# Substitutions in a minibinder for a polyketide cyclase family protein

A glutamate on one of the target's strands marks this site, with hydrophobic side chains on one side and arginines nearby. The target is a Streptomycetaceae protein of the polyketide cyclase/dehydrase and lipid transport family, possibly a single domain of it.

Target: MPDAADEPPDIHWPAGFTPDRADCYSGARITVAAPAPRVFDLLVAAGGWPAWLPGVTGVRFHGACAGPLRQHDSFELLLAERHRFEVLVAELVPHRRLGLSGIAGGLQLYHAWLLTPSSGGHTLVASELVARGTTATAIREAPPVWANRLNARWLTGLRERTEAGGP

Starting 72-residue binder: MKIKEVIDELYEKFKGILTNAKLTERGNVFFEIKKGEKVNLFFLTKEDFKTMSKKEIFKRVKKEVKKVFGNQ

Backbone model:
Amino acid sequence: MPDAADEPPDIHWPAGFTPDRADCYSGARITVAAPAPRVFDLLVAAGGWPAWLPGVTGVRFHGACAGPLRQHDSFELLLAERHRFEVLVAELVPHRRLGLSGIAGGLQLYHAWLLTPSSGGHTLVASELVARGTTATAIREAPPVWANRLNARWLTGLRERTEAGGP
Amino acid sequence: MKIKEVIDELYEKFKGILTNAKLTERGNVFFEIKKGEKVNLFFLTKEDFKTMSKKEIFKRVKKEVKKVFGNQ
């Protein structure tokens, strides 16, 4: 993913999960030709993620969640059918911010989405992920292909889904 | 150990600072700690609750609470 925007996004990192203190970090951004509310509606419709987020093979809600995500909702995320994350919605500001806190074995994640309206009814979407733990340390020491590639594919998937405009 | 009772005691000990503690179906607990604009998030796993005493759990939560006071 090209790092064309030089300014760090205004993400509300939890203490101890800032990029400079993380064991692994990935940050990317993309411009989407749609207004922020439309982009955000797709993000919070987590039950639909397997249809357009590469590598996500399942989402199982904790409780009877049928609508969009709300702050403090929790769910399980299956990534490549190998990683089962328990995820908590830690921050949700409609049309602007989605912060997801996750755990899978020895891996602790914080994944932040930030939407910034731009000219022409477009949205700049930042997606930033930090990881900590013994698994995150091993990932950091390997070539940094996995996290960056996944993040880039997620942003592209979001853009393609949003811009298709369909039901 | 009754995790919900421990959570209730943690809320009392850290009243006004521990702002969320969510027990999941897998037995993990997400904790949210806030002081002004500073937020800390951490987890204790089901295994942590099996292997740690209540005193150790409180010590760990206290350690995480300290991170929102700026002196780490």

That glutamate is the target's Glu86, and the binder meets it and the surrounding surface with three strands. Each design is compared with the parent, the best sequence so far. All structures and effects here are computed, and none has been checked by experiment.

## T24S

What does serine do in place of Thr24 on the binder's first strand?

Prediction: Affinity is about unchanged, and the parent stays. Serine still touches target Glu86 but lacks threonine's hydrogen bond to it. Binder Asn28 also loses its bond to Glu86, while binder Arg26 gains a salt bridge there, which may compensate.

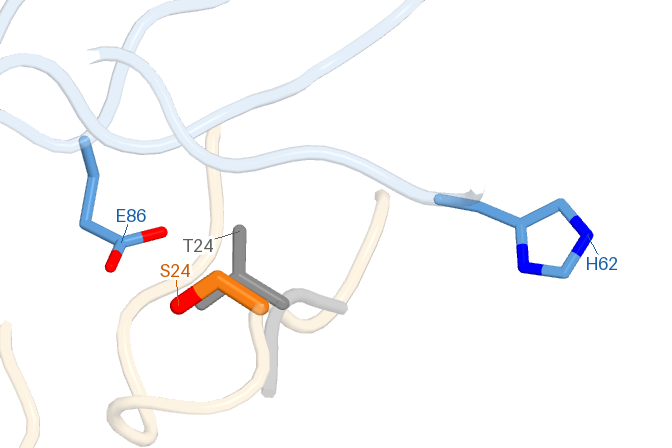
T24S near target His62 and Glu86, with the old side chain gray, the new one orange and target residues blue. Throughout, dashed lines are the polar contacts of just the one model drawn; only those that persist from model to model count as bonds in the text.

## N20F

How does phenylalanine compare with Asn20 on the same strand?

Prediction: It is expected to enhance affinity. Asparagine touches only target His72, whereas the ring reaches Leu88 too, probably covering hydrophobic surface that a small amide cannot. N20F joins the parent.

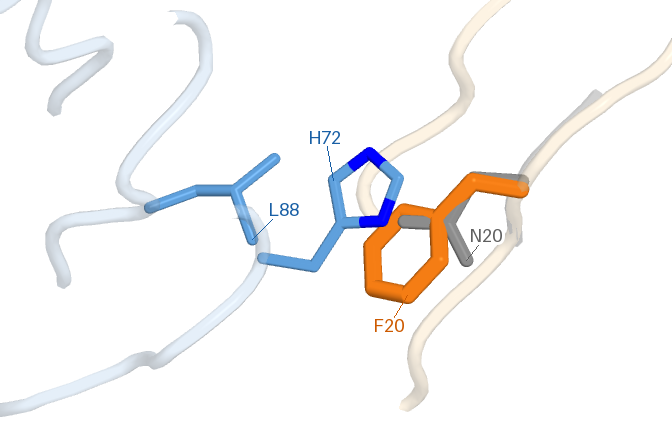
N20F with target His72 and Leu88.

## K22R

What if the first strand's Lys22 becomes arginine?

Prediction: The exchange is harmless but brings no clear gain, so lysine stays. Arginine keeps the hydrogen bond to target Ser74 and adds one to the His72 backbone. Either long, basic donor seems to serve.

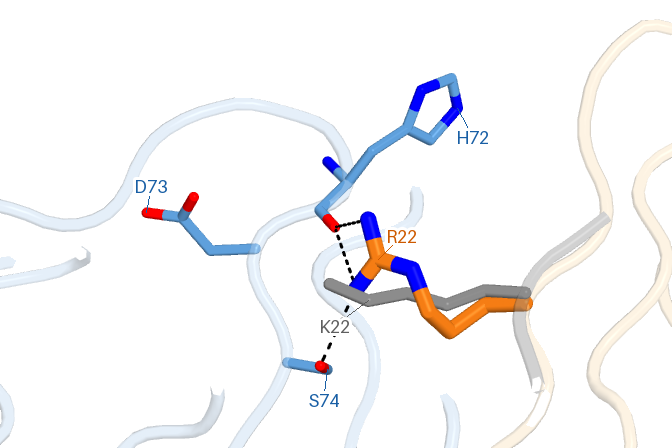
K22R beside target His72, Asp73 and Ser74.

## K22R/L41K

What happens when that arginine accompanies lysine at third-strand position 41?

Prediction: Affinity is lower, and the pair is dropped. Leu41 lies against target Pro14, Ala90 and Tyr110, but lysine retains only Ala90. Binder Val39 loses its backbone bond to target Ala15, and Arg22 misses target Ser74. Since K22R alone is neutral, the likely cause is placing a charge in a hydrophobic patch.

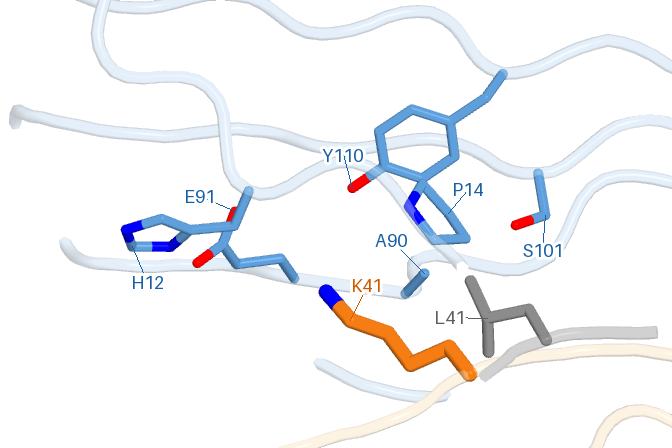
L41K with target residues including Pro14, Ala90 and Tyr110.

## E25D

How does the binder respond to aspartate at loop residue Glu25?

Prediction: The calculation shows no real preference, and glutamate remains. The shorter acid gives up a salt bridge with target Arg60 and only grazes His62 and Glu86. It also escapes the like charge of target Glu76, so the effects may cancel.

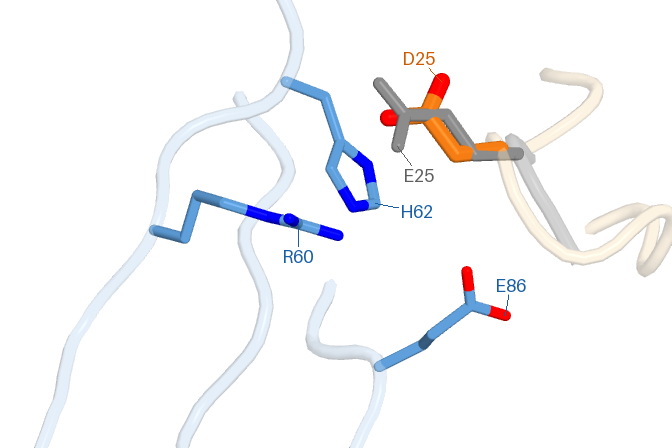
E25D near target Arg60, His62 and Glu86.

## N40Q

What follows from replacing Asn40 on the third strand with glutamine?

Prediction: The design binds more weakly in the model and is set aside. Both amides rest against target Ala15, and the contacts do not explain the difference.

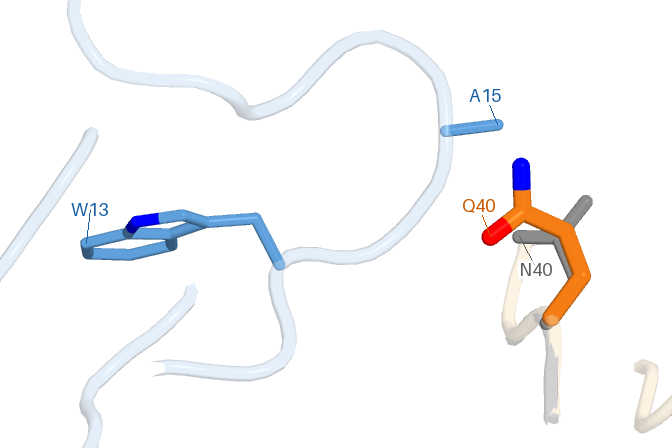
N40Q near target Trp13 and Ala15, with the old binder overlaid on the new pose.

## N28H

How does histidine fare at second-strand position 28?

Prediction: It is disfavored, so Asn28 stays. Both residues touch target Ile103, but only asparagine hydrogen-bonds to Glu86. The ring may be unable to place a donor where the amide does, though losing this bond carries no net cost in T24S.

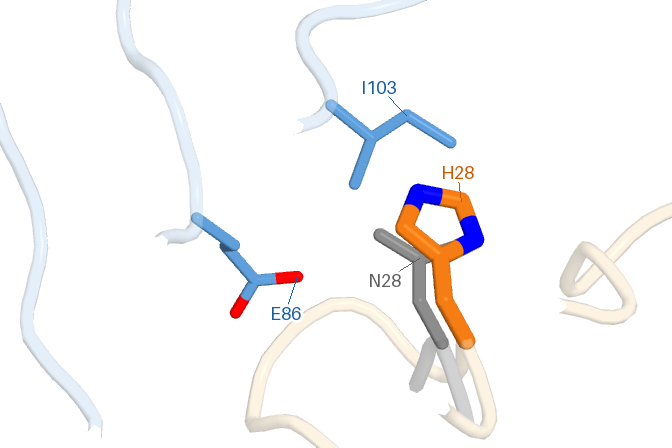
N28H with target Glu86 and Ile103.

## V39I

What is the effect of isoleucine at Val39 on the third strand?

Prediction: Affinity hardly moves, and valine is retained. Either residue pairs with target Ala15 through a backbone hydrogen bond, which an extra side-chain carbon need not disturb.

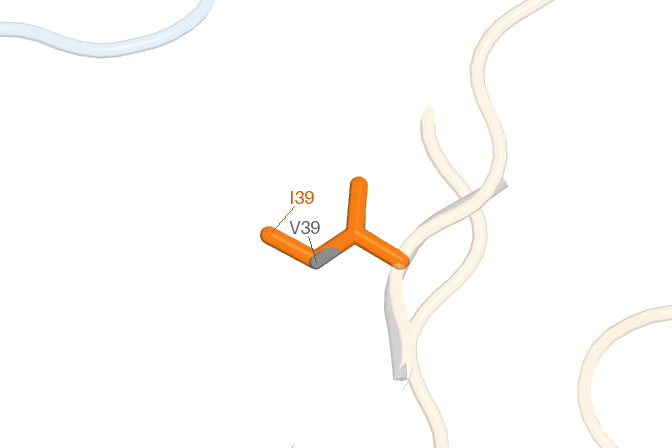
V39I, with no target residue close enough to be drawn.

## T24K

What about lysine at position 24, facing the target's Glu86?

Prediction: Affinity is much lower, and Thr24 stays. Despite its opposite charge, lysine merely touches Glu86 and loses threonine's hydrogen bond. The binder shifts, separating its Glu25 from target Arg60 and His62. Since serine is tolerated without that bond, length or charge is the likelier problem.

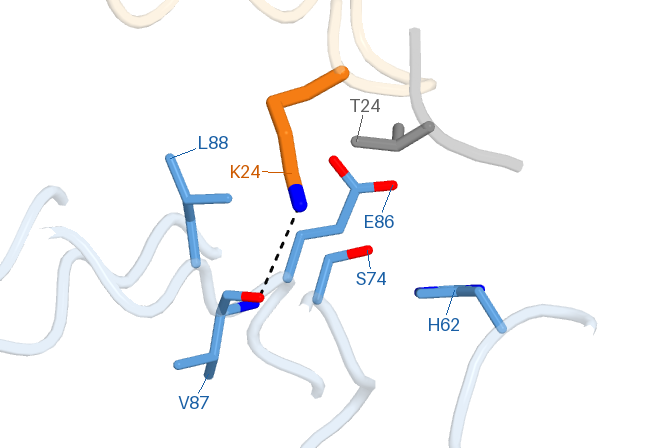
T24K among target His62, Ser74, Glu86, Val87 and Leu88.

## R26Y/K67L

How do tyrosine at loop position 26 and leucine at position 67 in the third helix act together?

Prediction: The design is expected to bind more tightly and becomes the parent. Arg26 forms a salt bridge with target Glu76 but sits near the like charge of Arg84. Tyrosine removes that repulsion, hydrogen-bonds to target Arg60 and Glu76, and lies against Glu76 and Glu86.

Lys67 has no lasting target contact, while leucine brushes Ala15, Gly16 and Arg21. Binder Asn40 also gains a bond to the target's Gly16 backbone. Neither substitution can be credited alone.

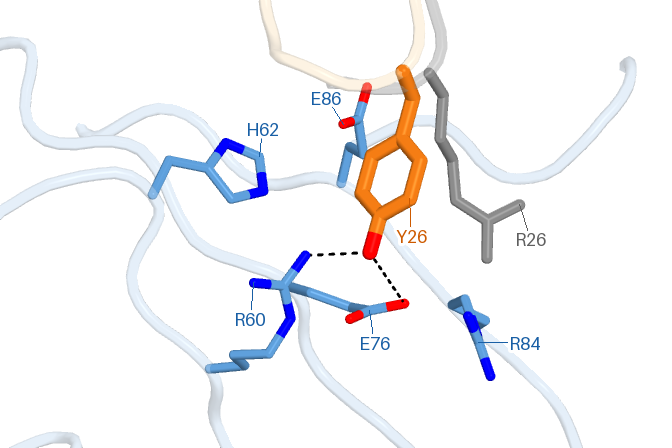
R26Y with target residues including Arg60, Glu76, Arg84 and Glu86.

## F20M

How does methionine compare with the binder's Phe20?

Prediction: It is expected to reduce affinity and is not kept. Methionine reaches the same target residues, His72 and Leu88, but a flexible chain may cover them less well than a flat ring.

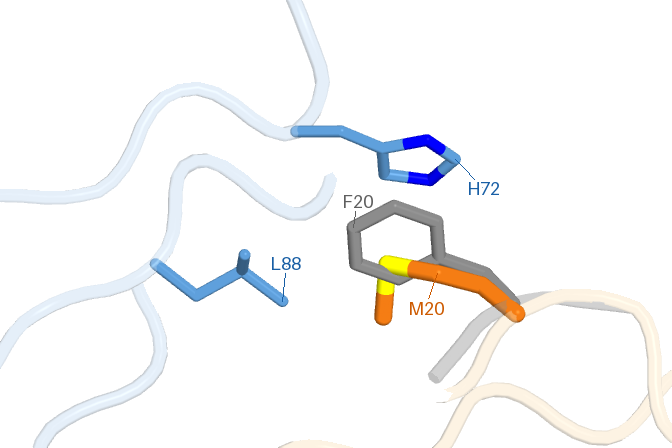
F20M against target His72 and Leu88.

## F20L

And what does leucine do there?

Prediction: Affinity is again lower, leaving Phe20 in place. Leucine also touches target His72 and Leu88, while binder Phe43 slips away from target Ser101 and Gly102. Together with the methionine result, this suggests that aromatic shape matters beyond hydrophobicity.

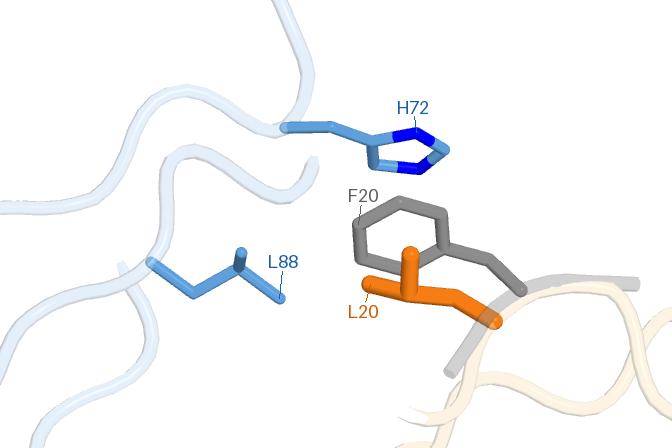
F20L against target His72 and Leu88.

## F30M

What if methionine replaces Phe30 on the second strand?

Prediction: The substitution is harmless, and the parent is unchanged. Methionine keeps contact with target Glu86 and Leu88 but not Val87, and binder Tyr26 gains a hydrogen bond to target Arg84. A ring seems less important here than at position 20.

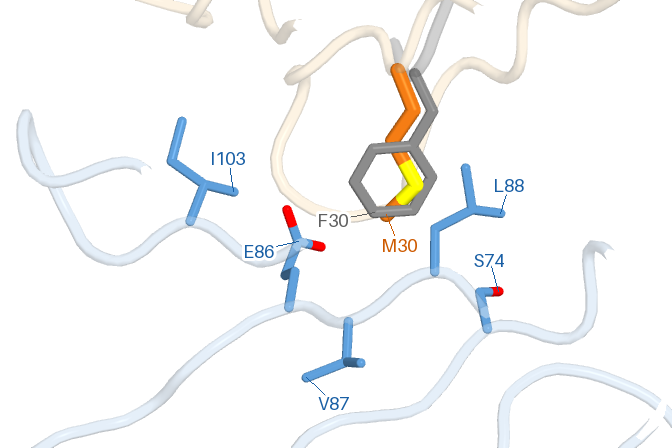
F30M with target residues including Glu86, Val87 and Leu88.

## N40Y/F43T

What comes of placing tyrosine at 40 and threonine at 43, both on the third strand?

Prediction: The pair is strongly disfavored and is discarded. Tyrosine still touches target Ala15 but lacks asparagine's bond to the Gly16 backbone. Phe43 covers target Ser101, Gly102 and Ile103, whereas threonine keeps only Ile103 and hydrogen-bonds to Gln108. Either substitution could be responsible.

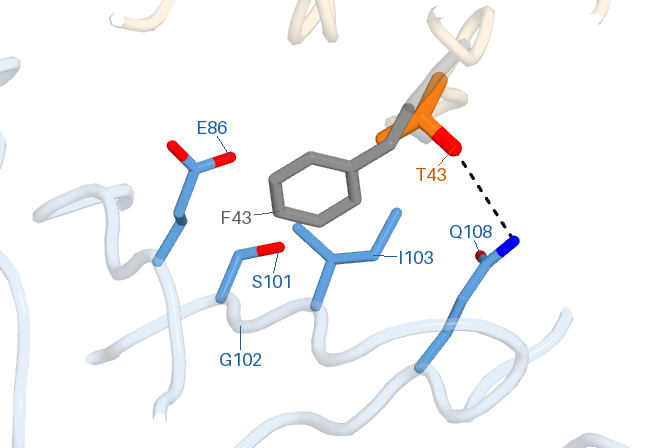
F43T with target residues including Ser101, Gly102, Ile103 and Gln108.

## L67I

How does the isomer isoleucine behave at the binder's Leu67?

Prediction: Binding is modelled as far weaker, so leucine stays. Isoleucine grazes only target Ala15. Binder Asn40 loses its bond to target Gly16, and binder Phe43 leaves Ser101 and Gly102. Branching near the helix backbone may alter how the third strand sits, although such light direct contacts hardly explain so large an effect.

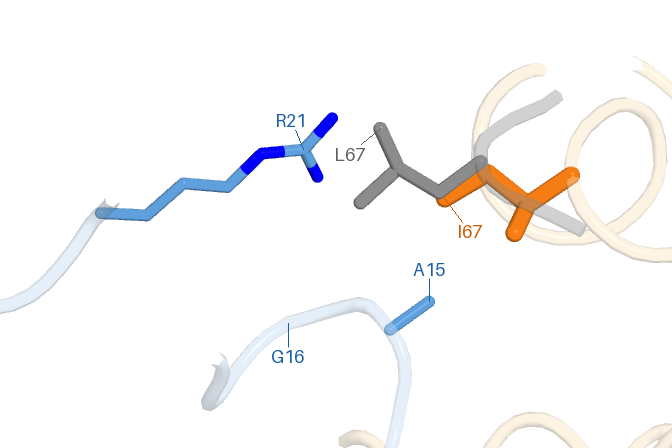
L67I near target Ala15, Gly16 and Arg21.

## F43L/L67W

What results from leucine at 43 combined with tryptophan at 67?

Prediction: Affinity drops sharply, and neither is adopted. Leu43 retains only target Ile103, and Trp67 presses against Ala15. Binder Val39 loses its backbone pairing with Ala15, while the bond from Asn40 moves from target Gly16 to Ala15. The bulky indole may displace this edge, but its effect is not isolated.

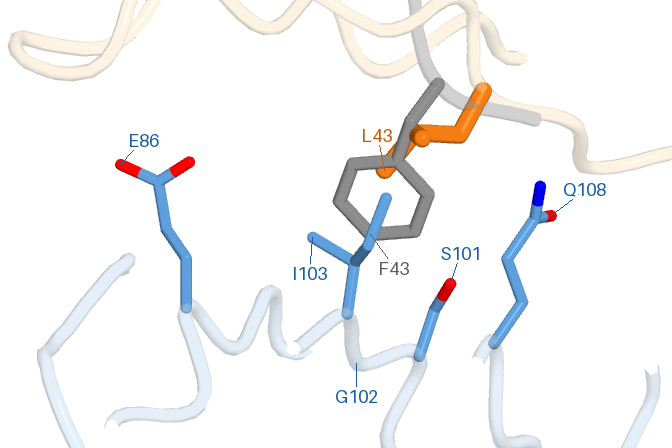
F43L with target residues including Ser101, Gly102 and Ile103.

## L67D

How does aspartate fare at position 67?

Prediction: It is harmful to affinity, and Leu67 remains. Aspartate makes no lasting target contact, and binder Phe43 again leaves target Ser101 and Gly102. Leucine's particular shape may support this edge, since isoleucine does not replace it either.

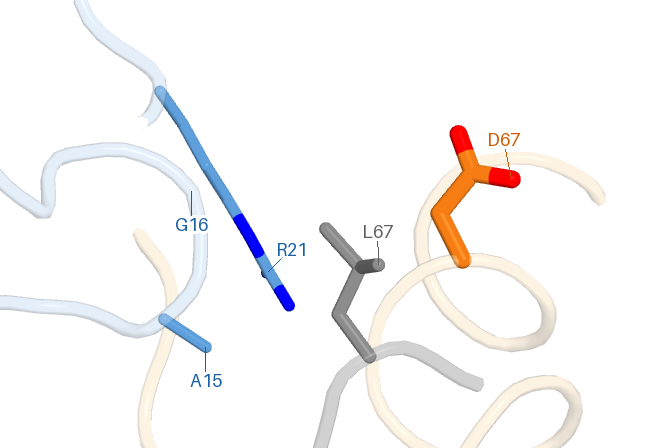
L67D near target Ala15, Gly16 and Arg21.

## F43V

What does valine alone do at position 43?

Prediction: Affinity is higher, and this design becomes the parent. Valine gives up target Ser101 and Gly102, keeps Ile103, and gains a hydrogen bond from its backbone to Gln108. Binder Phe30 and Thr45 now reach Ile103 too. A compact, strand-favoring residue may let its neighbors settle closer. The earlier threonine and leucine designs each carry a second substitution, so they are not clean comparisons.

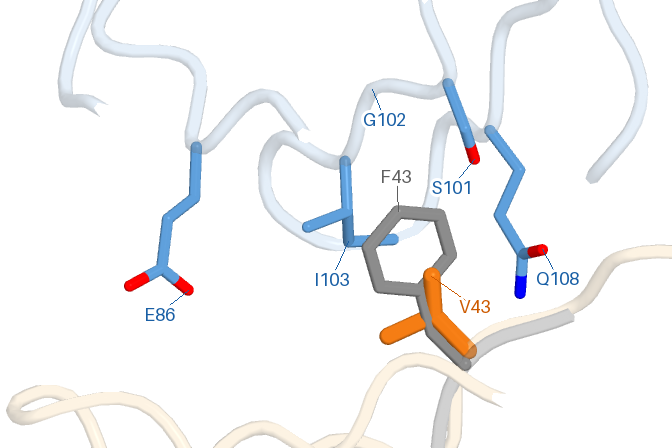
F43V with target residues including Ser101, Ile103 and Gln108.

## V39A/V43H

What happens with alanine at 39 and histidine at 43?

Prediction: The pair is expected to reduce affinity greatly, and both valines stay. Ala39 preserves the backbone bond to target Ala15. His43 touches target Ile103 and Gln108 but loses the backbone bond to Gln108, and binder Thr45 leaves Ile103. The polar ring may fit poorly, or alanine may weaken the strand.

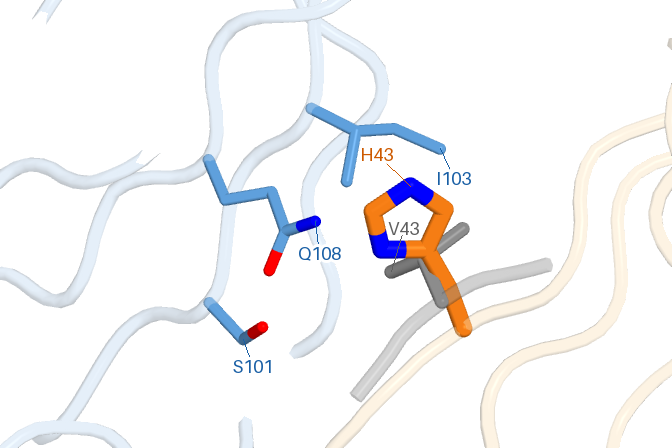
V43H beside target Ser101, Ile103 and Gln108.

## N20F/R26Y/F43V/K67L

The best design overall carries these substitutions. It is predicted to bind far more tightly than the starting binder, with a confidently modelled interface.

Final binder: MKIKEVIDELYEKFKGILTFAKLTEYGNVFFEIKKGEKVNLFVLTKEDFKTMSKKEIFKRVKKEVKLVFGNQ

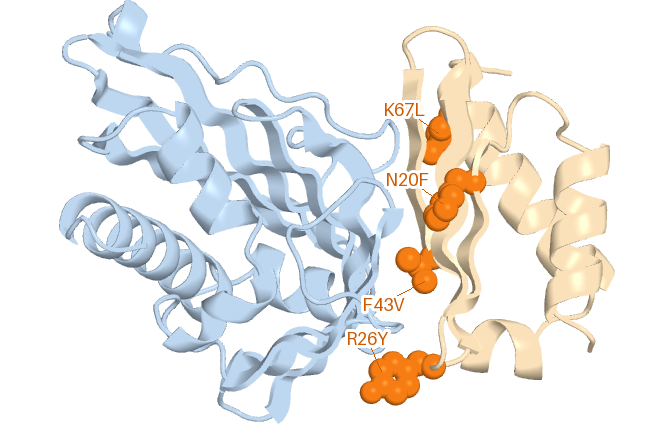
The final complex, with the target pale blue, the binder pale orange and the side chains that differ from the start as orange spheres.

What does this target want from a binder?

Around target Glu86, the predictions favor small polar residues: threonine or serine at binder position 24 and asparagine at 28. Lysine at 24 and histidine at 28 are best avoided. Nearby, either acid serves at 25 and either lysine or arginine at 22. Tyrosine at 26 bridges target Arg60 and Glu76, though its predicted benefit is seen only together with Leu67.

On the hydrophobic surface, the predictions favor an aromatic ring at binder position 20 over target His72 and Leu88, and phenylalanine or methionine at 30. They prefer leucine to lysine at 41, against target Pro14, Ala90 and Tyr110, and compact valine at 43, beside target Ile103.

Along the target's Ala15 and Gly16, they favor backbone pairing through valine or isoleucine at binder position 39, asparagine rather than glutamine at 40, and leucine at 67. Isoleucine and aspartate at 67 are both disfavored, even though this position lies at the fringe of the interface.